Engineer: The target is the bromo domain of Bromodomain and WD repeat-containing DDB_G0285837, from Dictyostelium discoideum.

Target sequence: EKIENLKKEMKEFLENDEITDIYSEPVDLKLYPLYIRFVPHPMDISTIIKRLESSYYRSLDAIYFDAKLIMIDAYVYNKPNTMVAKNSKLVFHRISDILKEA

Starting antibody Fv: VH: QITLKESGPTLVKPTQTLTLTCTFSGFELRKSYVHVSWIRQPPGKALEWLASIYSADEKIYNPSLKSRLTVTKDTSKNQVVLTMTNMDPVDTATYYCARFQFRSADYWGQGTLVTVSS VL: DIQMTQSPSSLSTSVGDRVTITCRASQDIRLALAWYQQKPGKAPKLLIYDATILKSGVASRFSGSGSGTDFTFTISSLQPEDVATYFCQQQWDDPVTFGQGTKLEIK

Here is the predicted structure of the unmutated complex.
């Protein structure tokens, strides 16, 4: 019940909110093979949803950590004051809010 | 096939406002890590980035020109519009729109030369 | 703003020669560097992104190297069609900034 509501809210966020667009899918490592050198733990919204669907997470804290990785990774790959890095912070906070409502 | 094309006036008088339209095809701004940018090049000089716009209507402007620039989008028409106020002869340049994927511009329009003279 | 400084500003050399152009950033930009080719009257064409990755369809004689602040663009054997101006560009930080360009000519 709580997991099903969480899946629904995360999918609606991904589908409907344009701030997710940069972080909606995994970085294509065939196009950007050097990305993993700086970001050893890539994360994106679609991966979180897939992990929810497969019952990967054992706690809400595990989900929260993956959501925080989206922001951490963006701050590693971009200078912190860039629009892309700031956008990732908004994405993380929005996911945090979704987790609180669960 | 990904294309971008700039359209608008080629001659503008000093103090007038320039409006340029970038029409693109072969990609969408939604659900992607691309953005559209405006870049200009005065004859014989370096490229100068002007503005970028993302799908979430997030906009970044060149700080030295910010008060004169506005960028907007119309996703239903696959268009991005640049407005630049108070044109001056020093603004004479070729104006390009380009698609940035991550941090580099992988597709460019052919450019349009805008001449500012009285 | 991150300043991008290219050297040399112009270069004249012979077909078949190895060409080297450098780009220096005013601060560490990791690998966030691209190289473009621009022929007269044409838009720039992306050759290399992430400092070293050759864009699909670009000739293998072009290559890039470096990280941090010092970057190098190389043409292993100059061809007549390579006459152009070459630019570097960064977006480690906003705003996007470009080098001033290197004009390449054949003797």
């Amino acid at each position: 019940e709580k997991i099903e509501n969480l899946k629904k809210e995360m999918k609606e966020f991904l589908e409907n909110d344009e701030i997710t667009d940069i972080y909606s899918e995994p970085v294509d490592l065939k196009l950007y093979p050097l990305y993993i050198r700086f970001v050893p733990h890539p994360m994106d919204i679609s991966t979180i949803i897939k992990r929810l669907e497969s019952s990967y997470y054992r706690s809400l804290d595990a989900i929260y950590f993956d959501a925080k990785l989206i922001m951490i990774d963006a701050y590693v790959y971009n200078k912190p004051n860039t629009m892309v890095a700031k956008n990732s912070k908004l994405v993380f906070h929005r996911i945090s809010d979704i987790l609180k409502e669960a | 096939q990904i294309t971008l094309k700039e359209s608008g006036p080629t001659l503008v008088k000093p103090t007038q406002t320039l409006t340029l339209t970038c029409t693109f095809s072969g990609f969408e701004l939604r659900k992607s890590y691309v953005h559209v940018s405006w870049i200009r090049q005065p004859p014989g000089k370096a490229l100068e980035w002007l503005a970028s716009i993302y799908s979430a209507d997030e906009k970044i402007y060149n700080p030295s020109l910010k008060s004169r620039l506005t960028v907007t989008k119309d996703t239903s028409k696959n268009q991005v519009v640049l407005t630049m106020t108070n044109m001056d002869p020093v603004d004479t340049a070729t104006y390009y729109c380009a698609r940035f994927q991550f941090r580099s511009a992988d597709y460019w329009g052919q450019g349009t030369l805008v001449t500012v003279s009285s | 703003d991150i300043q991008m400084t290219q050297s040399p500003s112009s270069l004249s050399t012979s077909v078949g020669d190895r060409v080297t152009i450098t780009c220096r950033a005013s601060q560490d930009i990791r690998l966030a560097l691209a190289w473009y080719q621009q022929k007269p009257g044409k838009a720039p064409k992306l050759l290399i992104y992430d400092a070293t990755i050759l864009k699909s369809g670009v000739a293998s004689r072009f290559s890039g190297s470096g990280s941090g602040t010092d970057f190098t663009f190389t043409i292993s054997s100059l061809q007549p069609e390579d006459v152009a101006t070459y630019f570097c560009q960064q977006q480690w930080d906003d705003p996007v900034t470009f080098g001033q360009g290197t004009k390449l000519e054949i003797k």

Analyst: All structures and outcomes here are computed predictions, not measurements, and real binding may differ.

Engineer: Numbering sequentially along each chain, what do light-chain Asp93Phe and Asp94Leu do in CDR-L3?

Analyst: Asp93 forms a salt bridge with target Lys79, while Asp94 rests against target Thr82 and hydrogen-bonds to the Met83 backbone. Predicted affinity decreases sharply, so the starting design remains the running best. The mutant has no reliable placement on the target. Hydrophobic side chains can make neither polar interaction, which is the likely cause.

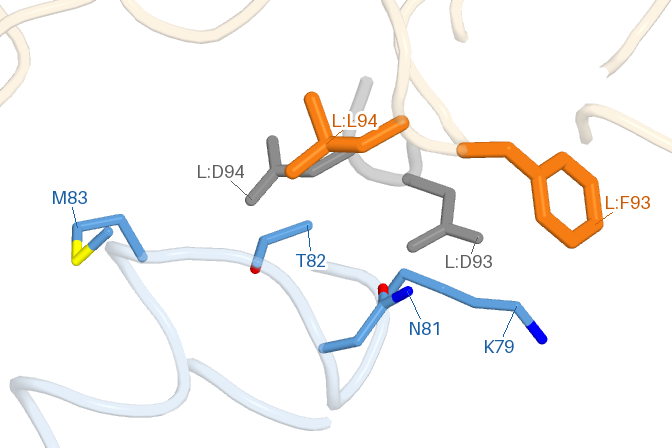
Light-chain Asp93Phe and Asp94Leu near target Lys79, Thr82 and Met83, with old side chains gray, new ones orange and target residues blue. Here and below, any dashes link polar atoms that lie close in one sampled model; the description keeps to bonds found in a majority of the models.

Engineer: What about heavy-chain Arg103Lys, in CDR-H3?

Analyst: The arginine lies against target Tyr77 and hydrogen-bonds to its side chain and backbone. The substitution is predicted to boost binding, giving a new running best. Lysine keeps the packing and backbone bond but trades the side-chain bond for one to target Asn78. Heavy-chain Tyr33 gains contact with target Val84, while light-chain Asp50 loses its bond to Tyr77. The smaller charged group may fit this spot more easily.

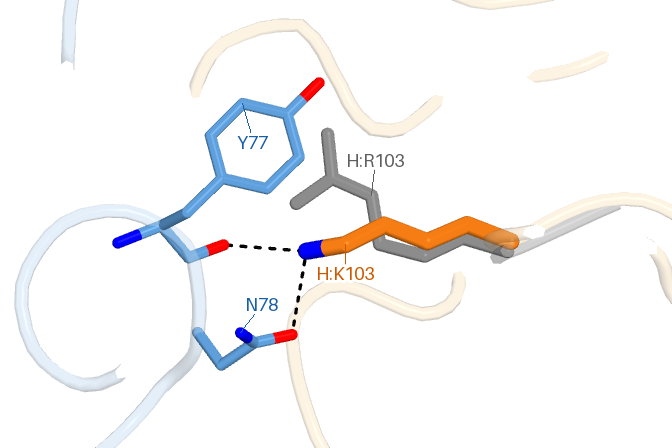
Heavy-chain Arg103Lys beside target Tyr77 and Asn78.

Engineer: And heavy-chain Lys103Phe at that same position?

Analyst: The lysine donates hydrogen bonds to target Asn78 and the Tyr77 backbone. This mutant underperforms by a wide margin in silico. Phenylalanine still touches Tyr77 but makes neither bond, and heavy-chain contacts with target Glu18, Asp21 and Met83 are lost elsewhere. Packing alone seems insufficient here.

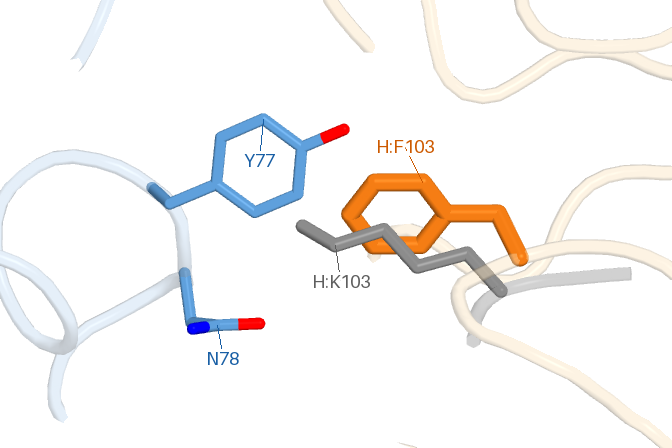
Heavy-chain Lys103Phe beside target Tyr77 and Asn78.

Engineer: How does heavy-chain Ser32Thr fare with light-chain Asp50Tyr?

Analyst: Ser32, in CDR-H1, shares a backbone-to-backbone hydrogen bond with target Asp21. Asp50, in CDR-L2, only grazes target Tyr32, Leu34 and Tyr77. The pair is predicted to diminish binding greatly, and no dependable complex emerges. Either the branched threonine or the bulky tyrosine could crowd the interface, but their effects cannot be separated.

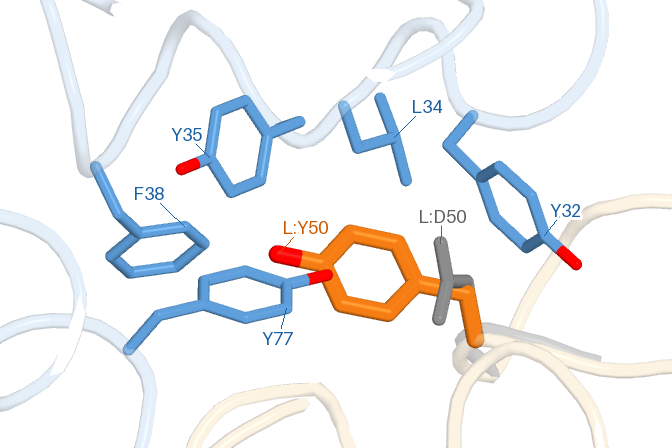
Light-chain Asp50Tyr, laid onto the earlier design's pose, near target Tyr32, Leu34 and Tyr77.

Engineer: What happens with light-chain Trp92Gln and Asp94Thr?

Analyst: In CDR-L3, Trp92 covers target Tyr77, Asn78 and Lys79 and bonds backbone to backbone with Lys79, while Asp94 engages target Thr82 and Met83. Predicted affinity decreases steeply. Glutamine retains only packing against Lys79, threonine finds no lasting contact, and heavy-chain Lys103 loses its bond to Asn78. Losing the broad ring, the carboxylate or both probably loosens this loop's hold.

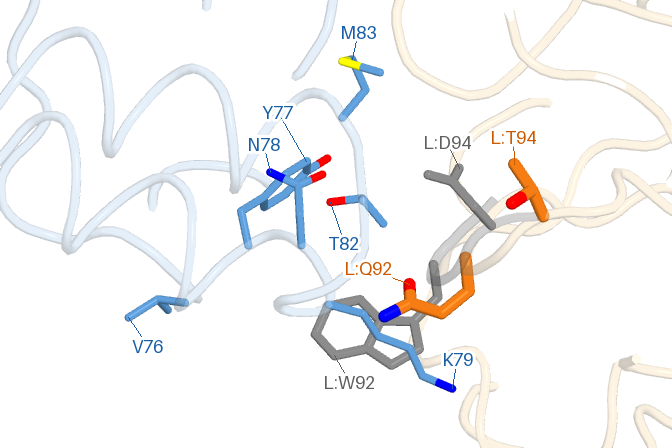
Light-chain Trp92Gln and Asp94Thr near target Tyr77, Asn78, Lys79, Thr82 and Met83.

Engineer: What about heavy-chain Ser55Thr together with Lys103Tyr?

Analyst: Ser55, in CDR-H2, hydrogen-bonds to target Asp21, and Lys103 to target Asn78 and the Tyr77 backbone. The mutant underperforms severely in silico, with its position on the target uncertain. That fits a ring being unsuitable at 103, though threonine may contribute.

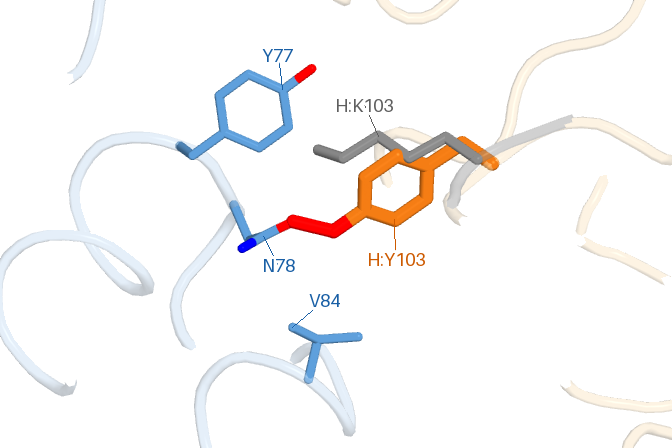
Heavy-chain Lys103Tyr near target Tyr77, Asn78 and Val84.

Engineer: What does heavy-chain Arg30Gln do in CDR-H1?

Analyst: The arginine forms a salt bridge with target Asp21, lies along Glu18 and hydrogen-bonds to the Glu15 backbone. The substitution is predicted to diminish binding. Glutamine only brushes Glu18 and Asp21, and a new salt bridge from heavy-chain Lys31 to Asp21 does not make up the loss. This acidic patch appears to prefer a long, positive side chain.

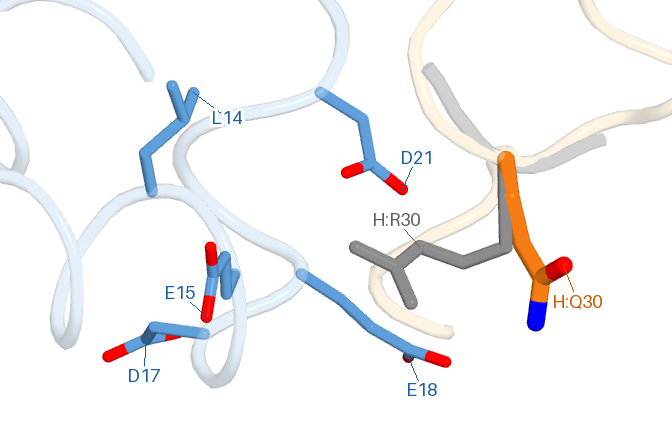
Heavy-chain Arg30Gln near target Glu15, Glu18 and Asp21.

Engineer: And heavy-chain Phe102Met, in CDR-H3?

Analyst: The phenylalanine sits among target Val27, Tyr32, Tyr35 and Tyr77. The mutant outperforms the running best in silico and replaces it. Methionine touches the same residues except Tyr35, and heavy-chain Lys103 loses its bond to target Asn78, so the contacts do not explain the gain. A flexible hydrophobic chain may settle more comfortably among these rings.

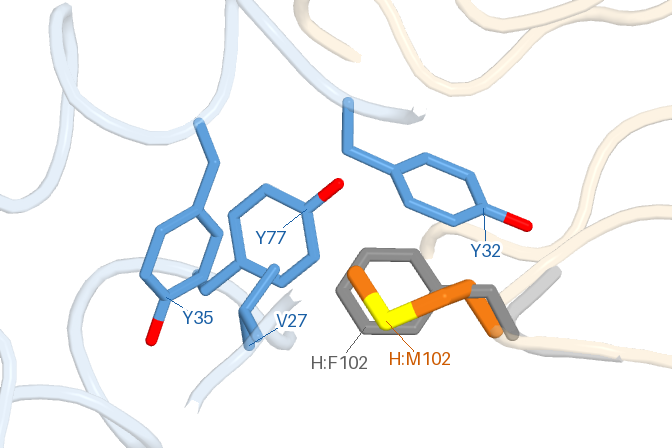
Heavy-chain Phe102Met among target Val27, Tyr32, Tyr35 and Tyr77.

Engineer: With that methionine in place, how do heavy-chain Tyr54Phe and Lys103Phe fare?

Analyst: Tyr54, in CDR-H2, lies on target Ile22, Met83 and Val84, and Lys103 still bonds to the target's Tyr77 backbone. Predicted affinity decreases greatly, and no trustworthy arrangement is found. Lys103Phe is damaging alone in the earlier background, so this says little about the Tyr54 hydroxyl.

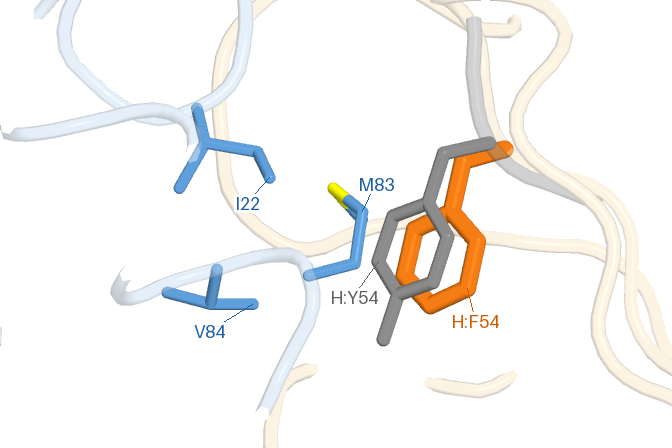
Heavy-chain Tyr54Phe near target Ile22, Met83 and Val84.

Engineer: What about heavy-chain Ser55Ile with light-chain Ile53Leu?

Analyst: Ser55 touches and hydrogen-bonds to target Asp21, while Ile53, in CDR-L2, contacts target Leu34. The pair is predicted to diminish binding substantially. The new isoleucine meets target Glu18 and Asp21 without a hydrogen bond, and the leucine reaches target Pro33 and Leu34. Heavy-chain Arg30, Lys31 and Ser32 all lose hydrogen bonds to the acidic patch. A hydrophobic group there plausibly disturbs the polar network, although neither substitution is isolated.

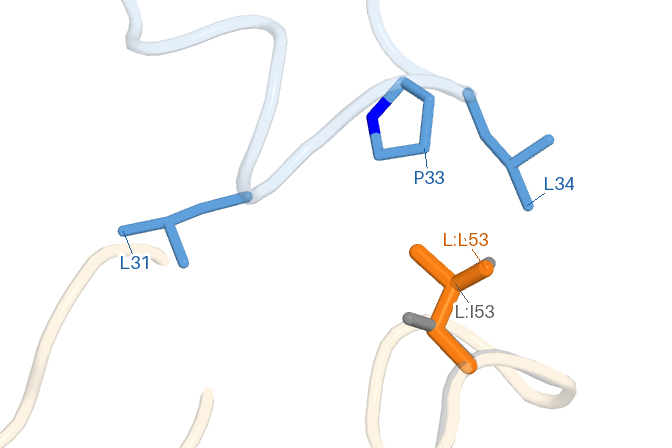
Light-chain Ile53Leu near target Leu31, Pro33 and Leu34.

Engineer: And heavy-chain Ser32Tyr with light-chain Asp93Leu?

Analyst: Ser32 has its backbone bond to target Asp21, and Asp93 its salt bridge to target Lys79. This mutant underperforms heavily in silico and cannot be placed with confidence. Added bulk at 32, lost charge at 93 or both could be responsible.

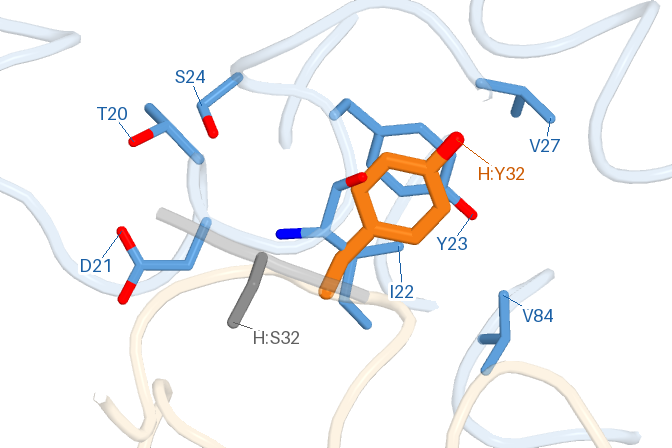
Heavy-chain Ser32Tyr, laid onto the earlier design's pose, near target Asp21, Ile22 and Ser24.

Engineer: What does heavy-chain Lys103Phe do alone in the Met102 background?

Analyst: The lysine rests on target Tyr77 and bonds to its backbone. Predicted affinity decreases sharply, with no well-defined binding mode. The bond to target Asn78 is already absent from the running best, which points to the backbone bond or the charge as the important feature.

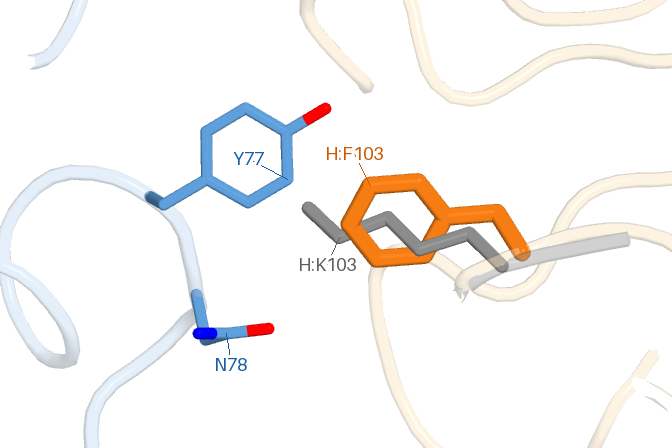
Heavy-chain Lys103Phe with target Tyr77 and Asn78.

Engineer: How about heavy-chain Glu58Gln with light-chain Ile53Thr?

Analyst: Glu58, in CDR-H2, contacts target Met83 and hydrogen-bonds to Asn87, while Ile53 leans on target Leu34. The pair is predicted to boost binding and joins the running best. Glutamine keeps both interactions and adds packing against Asn87, whereas threonine only skims target Leu31, Pro33 and Leu34. Heavy-chain Met102 now reaches target Tyr35, and light-chain Arg30 loses a bond to the target's Val76 backbone. A neutral amide may suit Met83 and Asn87 better than a charge, but either substitution could supply the gain.

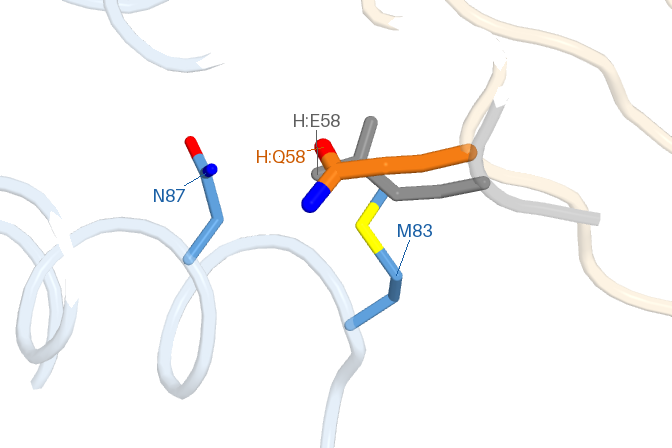
Heavy-chain Glu58Gln beside target Met83 and Asn87.

Engineer: What happens with heavy-chain Tyr33Gly, in CDR-H1?

Analyst: The tyrosine lies against target Ile22 and Val84 and hydrogen-bonds to Asn78. The mutant underperforms in silico. Glycine hardly reaches target Asp21 and Ile22, and heavy-chain Lys31 and Ser32 lose backbone bonds to target Ser24 and Asp21, respectively. The ring probably both fills space and steadies its loop.

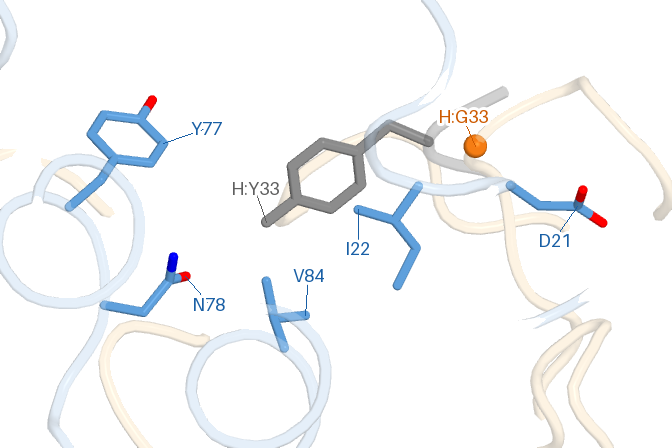
Heavy-chain Tyr33Gly near target Asp21, Ile22, Asn78 and Val84.

Engineer: And next door, heavy-chain Ser32Gly?

Analyst: Ser32 holds target Asp21 through its backbone. Predicted affinity is essentially unchanged, and the running best keeps serine. Glycine preserves that bond, while heavy-chain Tyr33 gains contact with target Tyr77 and heavy-chain Lys31 loses backbone bonds to target Asp21 and Ser24. The serine side chain seems dispensable.

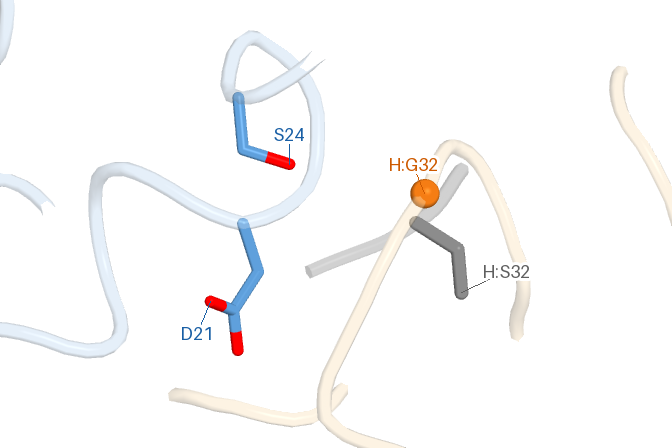
Heavy-chain Ser32Gly near target Asp21 and Ser24.

Engineer: What does light-chain Gln27Tyr do in CDR-L1?

Analyst: The glutamine hydrogen-bonds to target Lys79. The mutant performs about the same in silico and is not carried forward. Tyrosine rests against Lys79 instead, apparently an even exchange of a hydrogen bond for packing.

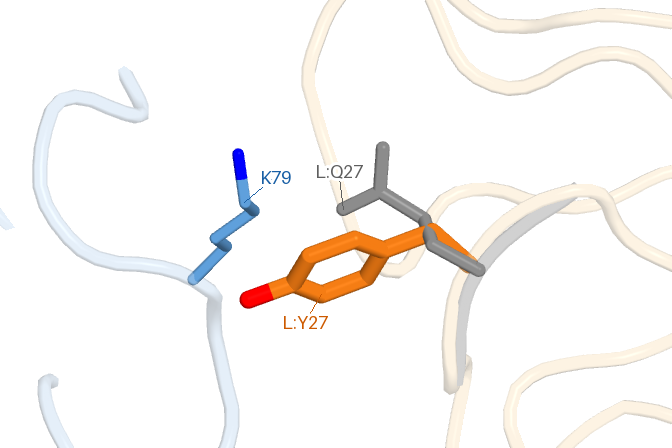
Light-chain Gln27Tyr beside target Lys79.

Engineer: How does heavy-chain Lys103Phe fare on the current running best?

Analyst: The lysine still touches target Tyr77 and bonds to its backbone. The substitution is predicted to diminish binding drastically, leaving no credible docking geometry. The apparent need for a donor or charge here persists across backgrounds.

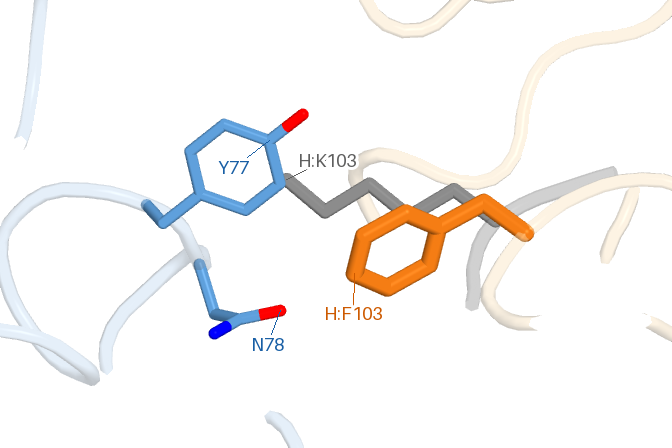
Heavy-chain Lys103Phe near target Tyr77 and Asn78.

Engineer: What about light-chain Arg30Asn and Thr52Val?

Analyst: Arg30, in CDR-L1, has only marginal contact with target Phe38, as does Thr52, in CDR-L2, with target Leu34. Predicted affinity decreases, so neither is kept. Asparagine sits more closely against Phe38, and valine remains at the fringe of Leu34. These contacts do not account for the decline.

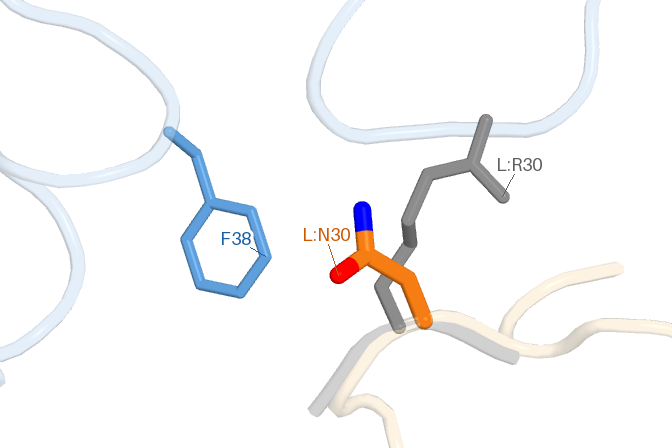
Light-chain Arg30Asn beside target Phe38.

Engineer: Which design is best overall?

Analyst: The one carrying heavy-chain Glu58Gln, Phe102Met and Arg103Lys with light-chain Ile53Thr. It far outperforms the starting design in silico, and its interface is predicted with confidence.

Its sequence: VH: QITLKESGPTLVKPTQTLTLTCTFSGFELRKSYVHVSWIRQPPGKALEWLASIYSADQKIYNPSLKSRLTVTKDTSKNQVVLTMTNMDPVDTATYYCARFQMKSADYWGQGTLVTVSS VL: DIQMTQSPSSLSTSVGDRVTITCRASQDIRLALAWYQQKPGKAPKLLIYDATTLKSGVASRFSGSGSGTDFTFTISSLQPEDVATYFCQQQWDDPVTFGQGTKLEIK

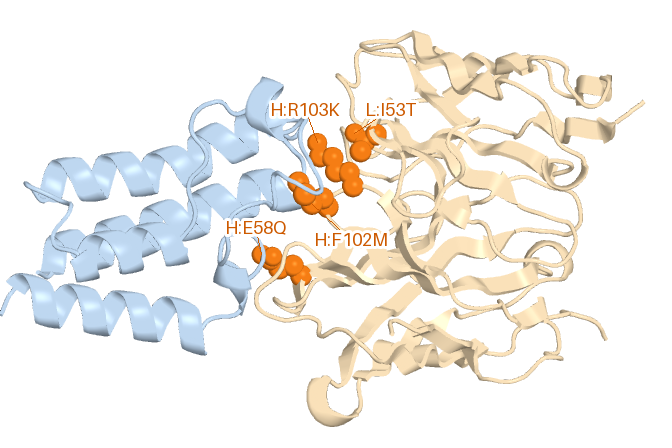
The whole final complex, with the target pale blue, the binder pale orange and side chains that differ from the start as orange spheres.

Engineer: So what does this target want from a binder?

Analyst: In CDR-H3, the predictions favor a hydrophobic side chain at heavy-chain 102, methionine over phenylalanine, among target Val27, Tyr32, Tyr35 and Tyr77. Beside it, heavy-chain 103 does best with a positive hydrogen-bond donor for the Tyr77 backbone, lysine over arginine.

At the target's acidic patch around Glu18 and Asp21, they favor heavy-chain Arg30 and, on evidence from paired substitutions, a small donor at 55 and a small residue at 32. Heavy-chain Tyr33 and Tyr54 cover target Ile22 and Val84, while heavy-chain Gln58 meets target Met83 and Asn87. Along the target stretch from Tyr77 to Met83, they favor keeping the broad ring of light-chain Trp92 and the acidic Asp93 and Asp94, though these too change only in pairs.

The predictions argue against an aromatic ring at heavy-chain 103, glycine at heavy-chain 33, loss of the charge at heavy-chain 30, and hydrophobic replacements for side chains that make salt bridges or hydrogen bonds to target Asp21 or from CDR-L3.